# Pairing with a strand edge on ARL1

An exposed β-strand offers backbone hydrogen bonds that many sequences could satisfy, so a binder must also suit the side chains around it. On ADP-ribosylation factor-like protein 1 (ARL1), those are a mix of aromatic, aliphatic and charged groups, and this 65-residue minibinder laid its third strand among them. All structures here were modeled, and the effects on binding are estimates untested by experiment.

Target sequence: GFFSTIFSSLFGTREMRILILGLDGAGKTTILYRLQVGEVVTTIPTIGFNVETVTYKNLKFQVWDLGGQTSIRPYWRCYYSNTDAVIYVVDSCDRDRIGTSKSELVAMLEEEELKKAILVVFANKQDMEQAMTPTEMANALGLPALKDRKWQIFKTSATKGTGLDEAMEWLVEALKSRQ

Starting binder: QLRIVPDARIEYDEEDGTLIFTRTLNITRGGEEYEHIFDSVVPARSEEERERAIRRFRRFLRLFQ

Backbone model:
């Protein structure tokens, strides 16, 4: 498919681990489906920690919701090892929770296993009139203050598919340049 | 064309007091192979908590198949 063509330059024997993270409702599952590397399957919510992993060739995508109860957060560490990149998905219309998204991002980036990971932020749901601009989002998330971290932010709409090509091309190039 | 081979497991980690529910879908589509894994990691130290969590998971499996 289209996105498998974009990722083809990363195919090989070395596992590439990419996390797709963000608060619930940000559009992470829709993005995973658009990558055409897995199937959308309905799950029944539990009170615990829920992780979705899709493996295609040497690429491993892992997805879970940030936030939630503090008691489940220690289990997130089991999934951080050897992470090459984090796709951080934020609902551009969710002004009420942008502070929470910042807090979760900052806490995640302090994890030792994620210190070297490339960060790409999807300012998702940009097809909505009330959406925050990427500049507003970058400032609200504290991105300009990050040090020693390769990062970028892109306007995306997972439902319309806009912006995903550009964002993924940037990510692929960033991952290749680290080798 | 499309082939999906499901698997489901329930594991209990006594040391951490944690139930781990795993569903694995091995998918073949047009000659391409995918693995889709769904993990649910649930603290459940009491027998009541464990029984409740297992019932919810089994209910889901019945709705899925």
């Amino acid at each position: 498919g289209f996105f498998s063509t974009i990722f083809s330059s990363l195919f090989g024997t070395r596992e590439m681990r990419i996390l797709i993270l963000g608060l619930d409702g940000a559009g992470k599952t829709t993005i995973l489906y658009r990558l055409q590397v897995g199937e959308v399957v309905t799950t029944i919510p539990t009170i615990g920690f829920n992780v979705e992993t899709v493996t295609y060739k040497n690429l491993k995508f892992q997805v879970w919701d940030l936030g939630g109860q503090t008691s489940i957060r220690p289990y997130w560490r089991c999934y951080y090892s050897n992470t090459d990149a984090v796709i951080y998905v934020v609902d551009s219309c969710d002004r009420d929770r942008i502070g929470t998204s910042k807090s979760e991002l900052v806490a995640m980036l302090e994890e030792e296993e994620l210190k070297k990971a490339i960060l790409v932020v999807f300012a998702n749901k940009q097809d909505m009139e009330q959406a925050m601009t990427p500049t507003e989002m970058a400032n609200a998330l504290g991105l300009p203050a990050l040090k020693d971290r390769k990062w970028q932010i892109f306007k995306t709409s997972a439902t319309k598919g806009t912006g995903l090509d550009e964002a993924m091309e940037w990510l692929v190039e960033a991952l290749k340049s680290r080798q | 064309q499309l082939r999906i081979v499901p698997d489901a497991r329930i594991e209990y980690d006594e040391e951490d007091g944690t139930l781990i529910f795993t569903r694995t879908l091995n998918i073949t589509r047009g000659g391409e192979e995918y693995e889709h894994i769904f993990d649910s990691v649930v603290p459940a130290r009491s027998e009541e908590e464990r029984e409740r969590a297992i019932r919810r998971f089994r209910r889901f499996l019945r709705l899925f198949q």

Each variant carried swaps in the binder and was compared with the reference, the best design up to that point.

## The third strand and its neighbors

Val41Tyr replaced a binder valine that paired backbones with target Phe49 and lay against that ring and target Tyr75. Predicted affinity was far higher, and this became the reference. Tyrosine kept those contacts and added packing and a hydrogen bond with target Tyr79, so its reach and hydroxyl probably both helped.

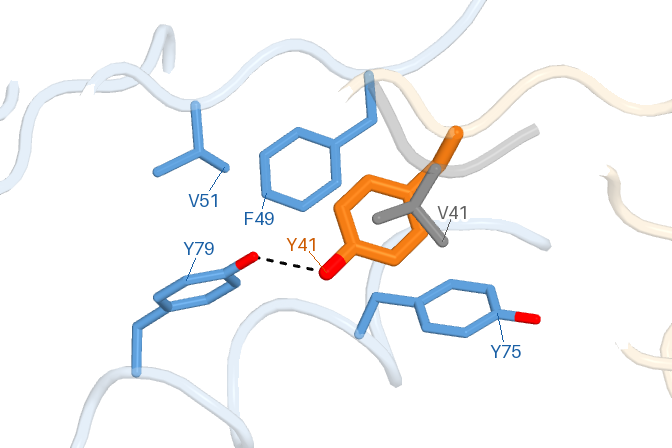
Val41Tyr, with the old side chain gray, the new one orange, and target Phe49, Tyr75 and Tyr79 blue. Here and below, any dashes link polar atoms that lie close in one sampled model; the discussion ignores those that don't recur across predictions.

Tyr41Ile exchanged that ring, which reached target Tyr79, for a branched aliphatic group. It performed worse than the reference in the model. Isoleucine still met target Phe49 and Tyr75, suggesting that the missing Tyr79 contact mattered.

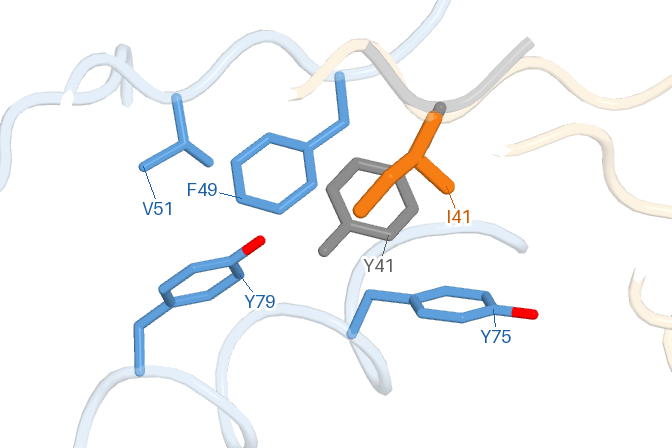
Tyr41Ile beside target Phe49, Tyr75 and Tyr79.

Arg29Tyr, Ser40Met and Arg56Phe replaced, respectively, a salt bridge to target Glu39, a hydrogen bond to target Asn50 and a glancing contact with target Pro45. Together they were predicted to make a far poorer binder. The variant could not be placed reliably, leaving the cause unclear.

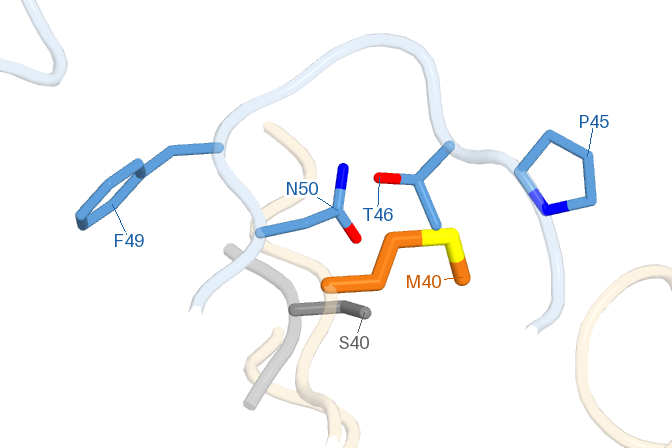
Ser40Met, overlaid on the reference pose, near target Pro45, Thr46 and Asn50.

Leu25Met, Ile37Gln and Asp39Tyr came together. Binder Leu25 touched target Val41, Ile37 paired with target Thr53, and Asp39 paired with target Val51 while hydrogen-bonding to target Tyr79. According to the model, binding likely fell sharply. Backbone pairing and the position 25 contact survived, while the new tyrosine lay on target Val51 without bonding to Tyr79. No single swap could be blamed.

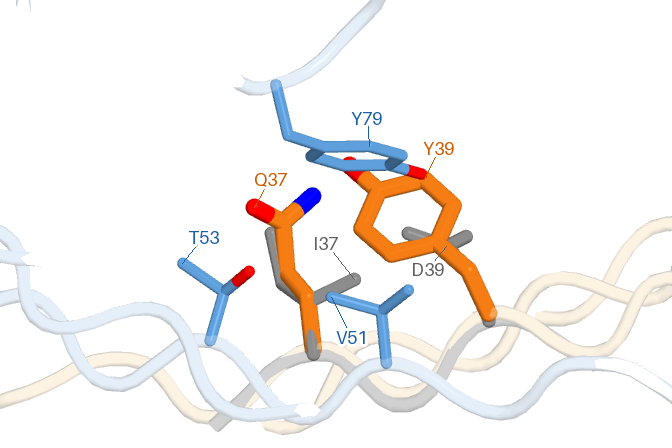
Asp39Tyr and Ile37Gln opposite target Val51, Thr53 and Tyr79.

## The helix against the target's loop

Phe60Met changed a binder helix residue resting on target Ile44. It likely ranked above the reference in predicted binding and was carried forward. Methionine settled against target Thr46 and Ile47, the pose shifted, and binder Arg23 gained a hydrogen bond to the backbone of target Pro45. A flexible chain may fit this loop better than a rigid ring.

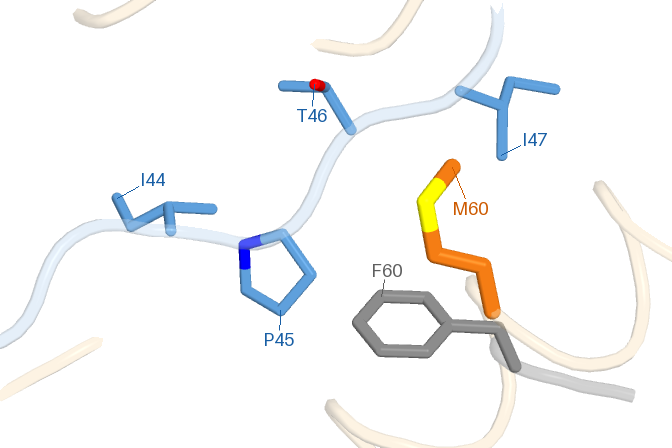
Phe60Met beside target Ile44, Pro45, Thr46 and Ile47.

## Along the paired strands

Tyr41Ile was tried on this new reference, where the tyrosine still hydrogen-bonded to target Tyr79. Modeled binding was greatly impaired. Isoleucine again kept target Phe49 and Tyr75 but could not supply that bond, the probable weakness.

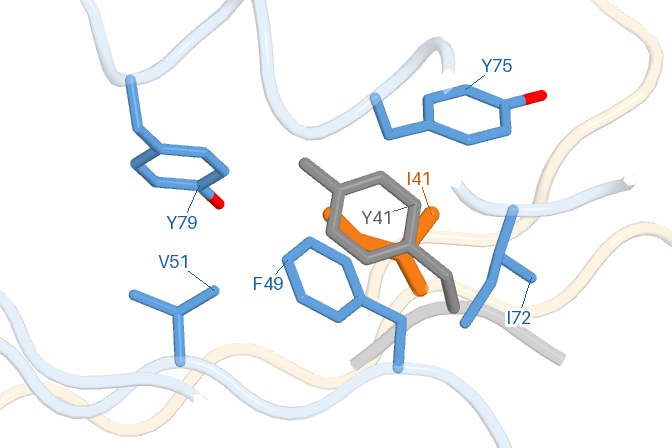
Tyr41Ile among target Phe49, Ile72, Tyr75 and Tyr79.

Glu35Tyr altered a residue that met target Thr55 only through its backbone. Predicted affinity was lower. The pairing held, while binder Arg29 lost contact with target Tyr33 and Gln36 and other contacts formed elsewhere. Nothing local explained the drop.

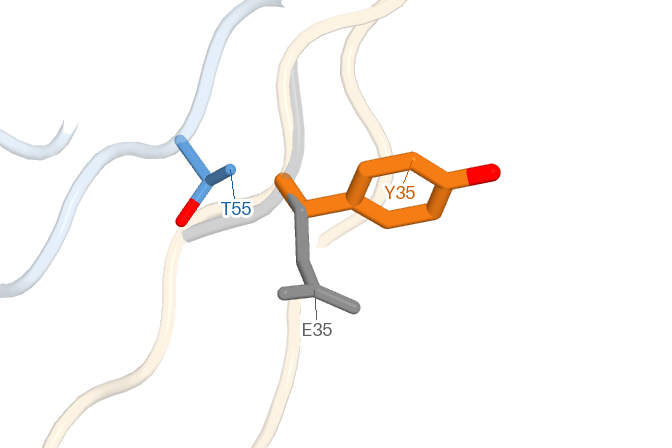
Glu35Tyr opposite target Thr55.

Asp16Arg, Phe21Leu and Phe38Arg were combined. Binder Asp16 hydrogen-bonded to target Tyr75, Phe21 touched target Ile47, and Phe38 lay among target Ile44, Thr46, Asn50 and Glu52. The variant performed better in the model, and all three swaps entered the reference.

Binder Arg38 formed a salt bridge with target Glu52 and hydrogen bonds to the backbone of target Val41 and Pro45. Arg16 rested on target Tyr75, while Leu21 had no lasting contact. Arginine plausibly suited a site lined with carbonyls and a carboxylate, though its contribution was not isolated.

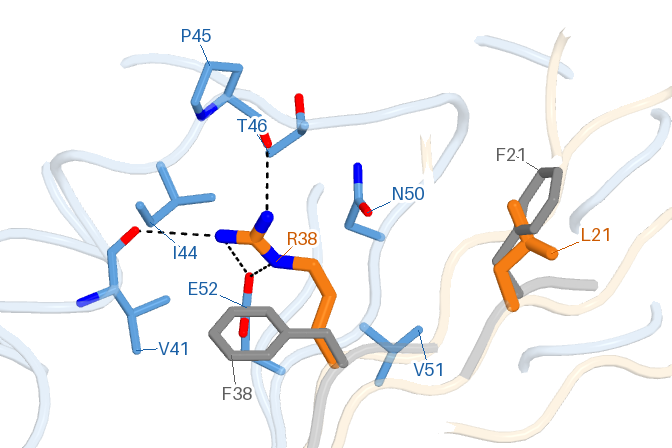
Phe38Arg and Phe21Leu near target Val41, Pro45, Asn50 and Glu52.

## Polar positions at the rim and center

Arg29His changed a residue that now only grazed target Gln36, Gly38 and Glu39. It was predicted to leave binding unchanged. Histidine leaned on target Glu39, apparently to little benefit, and the reference stood.

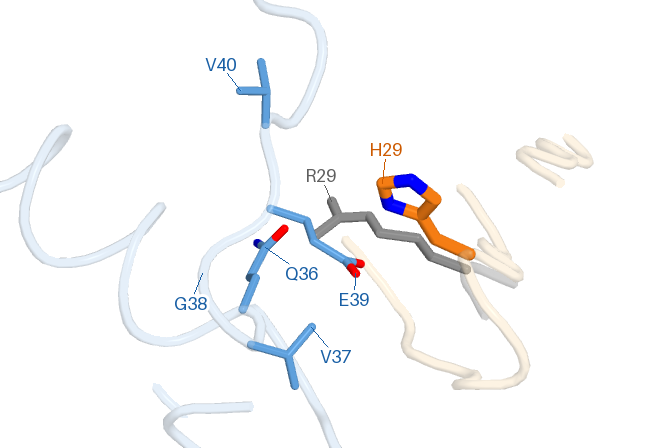
Arg29His near target Gln36, Gly38 and Glu39.

Asp39His replaced the side chain hydrogen-bonded to target Tyr79. By the model's account, it likely had no effect. That bond vanished while backbone pairing with target Val51 remained, suggesting that the aspartate's bond was dispensable here.

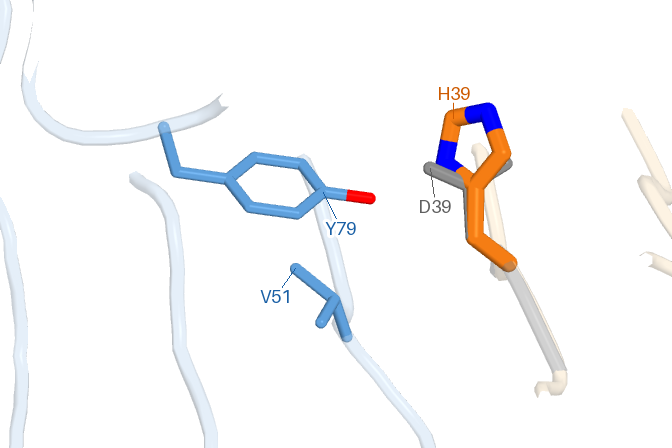
Asp39His beside target Val51 and Tyr79.

Glu35Gln, Ile37Glu and Arg38Lys changed the residues paired with target Thr55 and Thr53, plus the arginine bridging to target Glu52. The variant likely ranked below the reference in predicted binding. Strand pairing persisted, but lysine made neither the salt bridge nor arginine's bonds to the target backbone. Losing the broad guanidinium group may have been responsible, although the other swaps could have contributed.

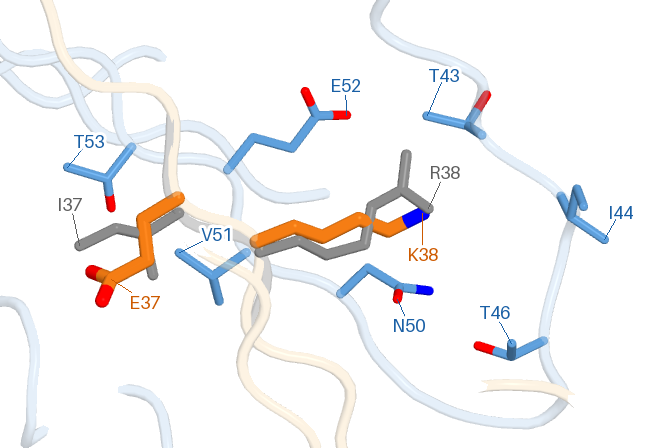
Arg38Lys and Ile37Glu near target Asn50, Glu52 and Thr53.

## The flanks of the sheet

Arg16Gln altered a binder loop residue lying on target Tyr75. Computed binding was essentially unchanged. Glutamine lay on the same ring, so the charge seemed unnecessary.

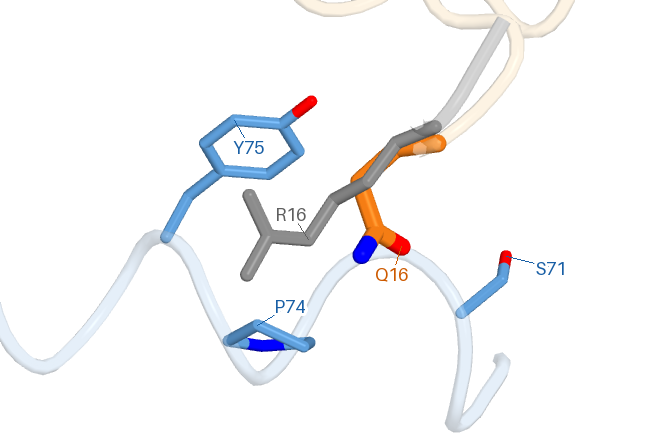
Arg16Gln beside target Pro74 and Tyr75.

Glu35Thr revisited the backbone partner of target Thr55. Predicted affinity was about the same. Pairing held, as it had with tyrosine, so perhaps the smaller, strand-favoring threonine was simply easier to accommodate.

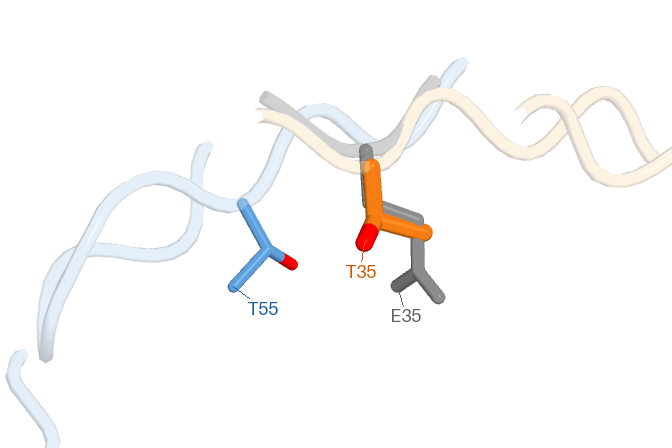
Glu35Thr opposite target Thr55.

Arg29Asp reversed a charge at the fringe of target Gln36, Gly38 and Glu39. It performed on a par with the reference in the model. Aspartate found no stable partner, but there was probably little to lose.

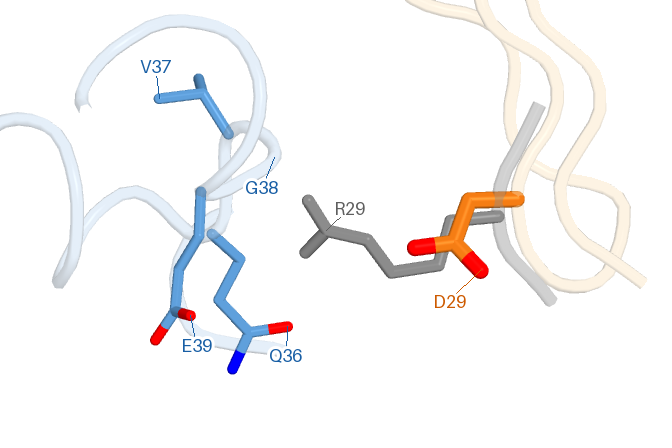
Arg29Asp near target Gln36, Gly38 and Glu39.

Tyr34Val shrank a side chain nestled against target Phe3, Val37 and Tyr56. It was predicted to leave an equivalent binder. Valine retained the latter two contacts, which apparently sufficed.

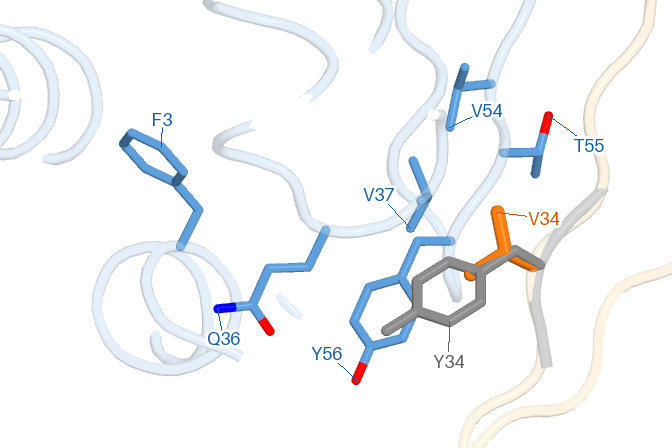
Tyr34Val among target Phe3, Val37 and Tyr56.

Ile20Arg, Asp39Ala and Arg56Val came together. Binder Ile20 brushed target Tyr75, Asp39 bonded to target Tyr79, and Arg56 touched target Ile47 while bonding to the backbone of target Thr46. The model indicated that binding likely diminished greatly. Both side-chain hydrogen bonds disappeared, and Arg20 found no steady partner. Since Asp39His had been tolerated, positions 20 and 56 were plausible culprits, but neither was tested alone.

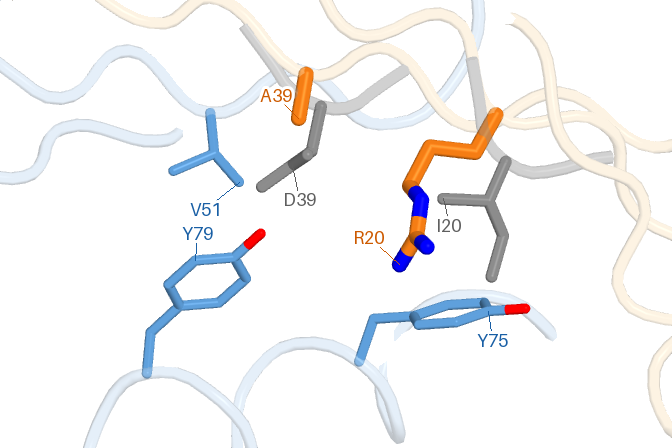
Asp39Ala and Ile20Arg near target Val51, Tyr75 and Tyr79.

Arg16Thr shortened the loop residue resting on target Tyr75. It likely ranked alongside the reference in predicted binding. Threonine hydrogen-bonded to that tyrosine instead, seemingly an even trade.

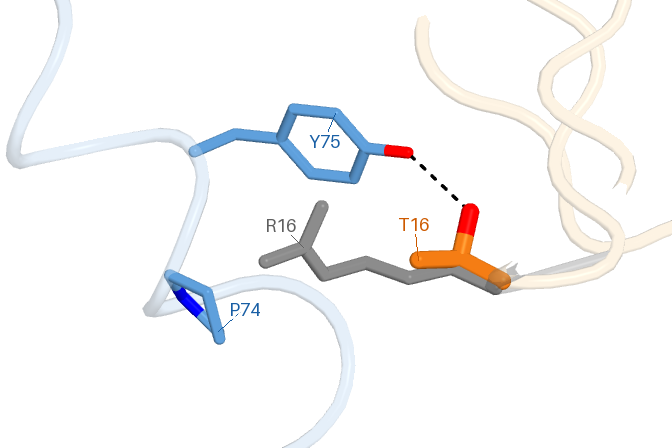
Arg16Thr beside target Pro74 and Tyr75.

Leu2Ile changed a first-strand residue that scarcely reached target Val40. Modeled binding was unchanged. Isoleucine made no persistent contact and binder Ile4 also left target Val40, suggesting that this corner contributed little.

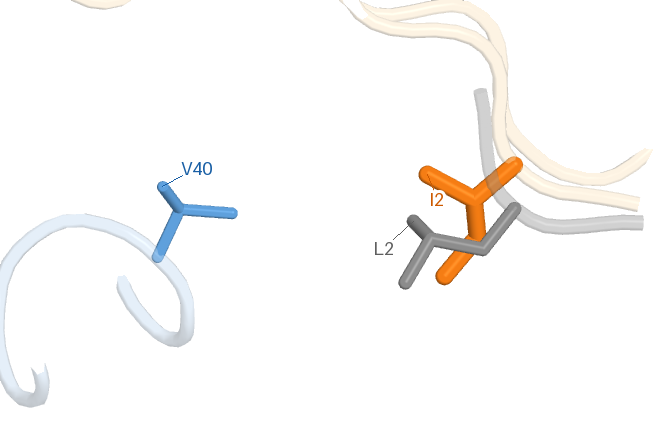
Leu2Ile near target Val40.

## The whole interface

The best design carried Val41Tyr, Phe60Met, Asp16Arg, Phe21Leu and Phe38Arg, with none of the neutral swaps retained. It was predicted to bind far better than the start, with a confidently modeled interface.

Final binder: QLRIVPDARIEYDEERGTLILTRTLNITRGGEEYEHIRDSYVPARSEEERERAIRRFRRMLRLFQ

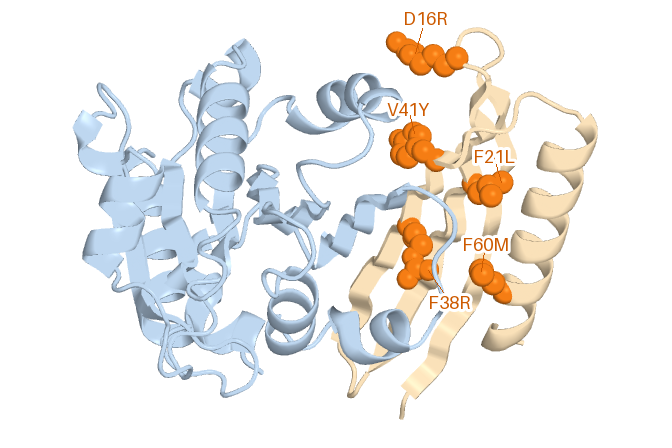
The final complex, with the target pale blue, the binder pale orange and the changed side chains as orange spheres.

The predictions favored a binder strand paired with target Phe49, Val51, Thr53 and Thr55 through positions 41, 39, 37 and 35. The clearest side-chain preferences were tyrosine at binder position 41, reaching target Tyr79, and methionine at 60, fitting the target's loop. Arginine at 38, facing target Glu52 and nearby carbonyls, and at 56, bonding to the loop backbone, also looked favorable, though only on evidence from combined swaps.

Binder positions 2, 16, 29 and 34 tolerated the single swaps tried. The predictions argued against valine or isoleucine at 41, tyrosine at 35, and combinations that stripped several polar contacts from the strand and helix at once. Intact backbone pairing did not by itself preserve predicted binding.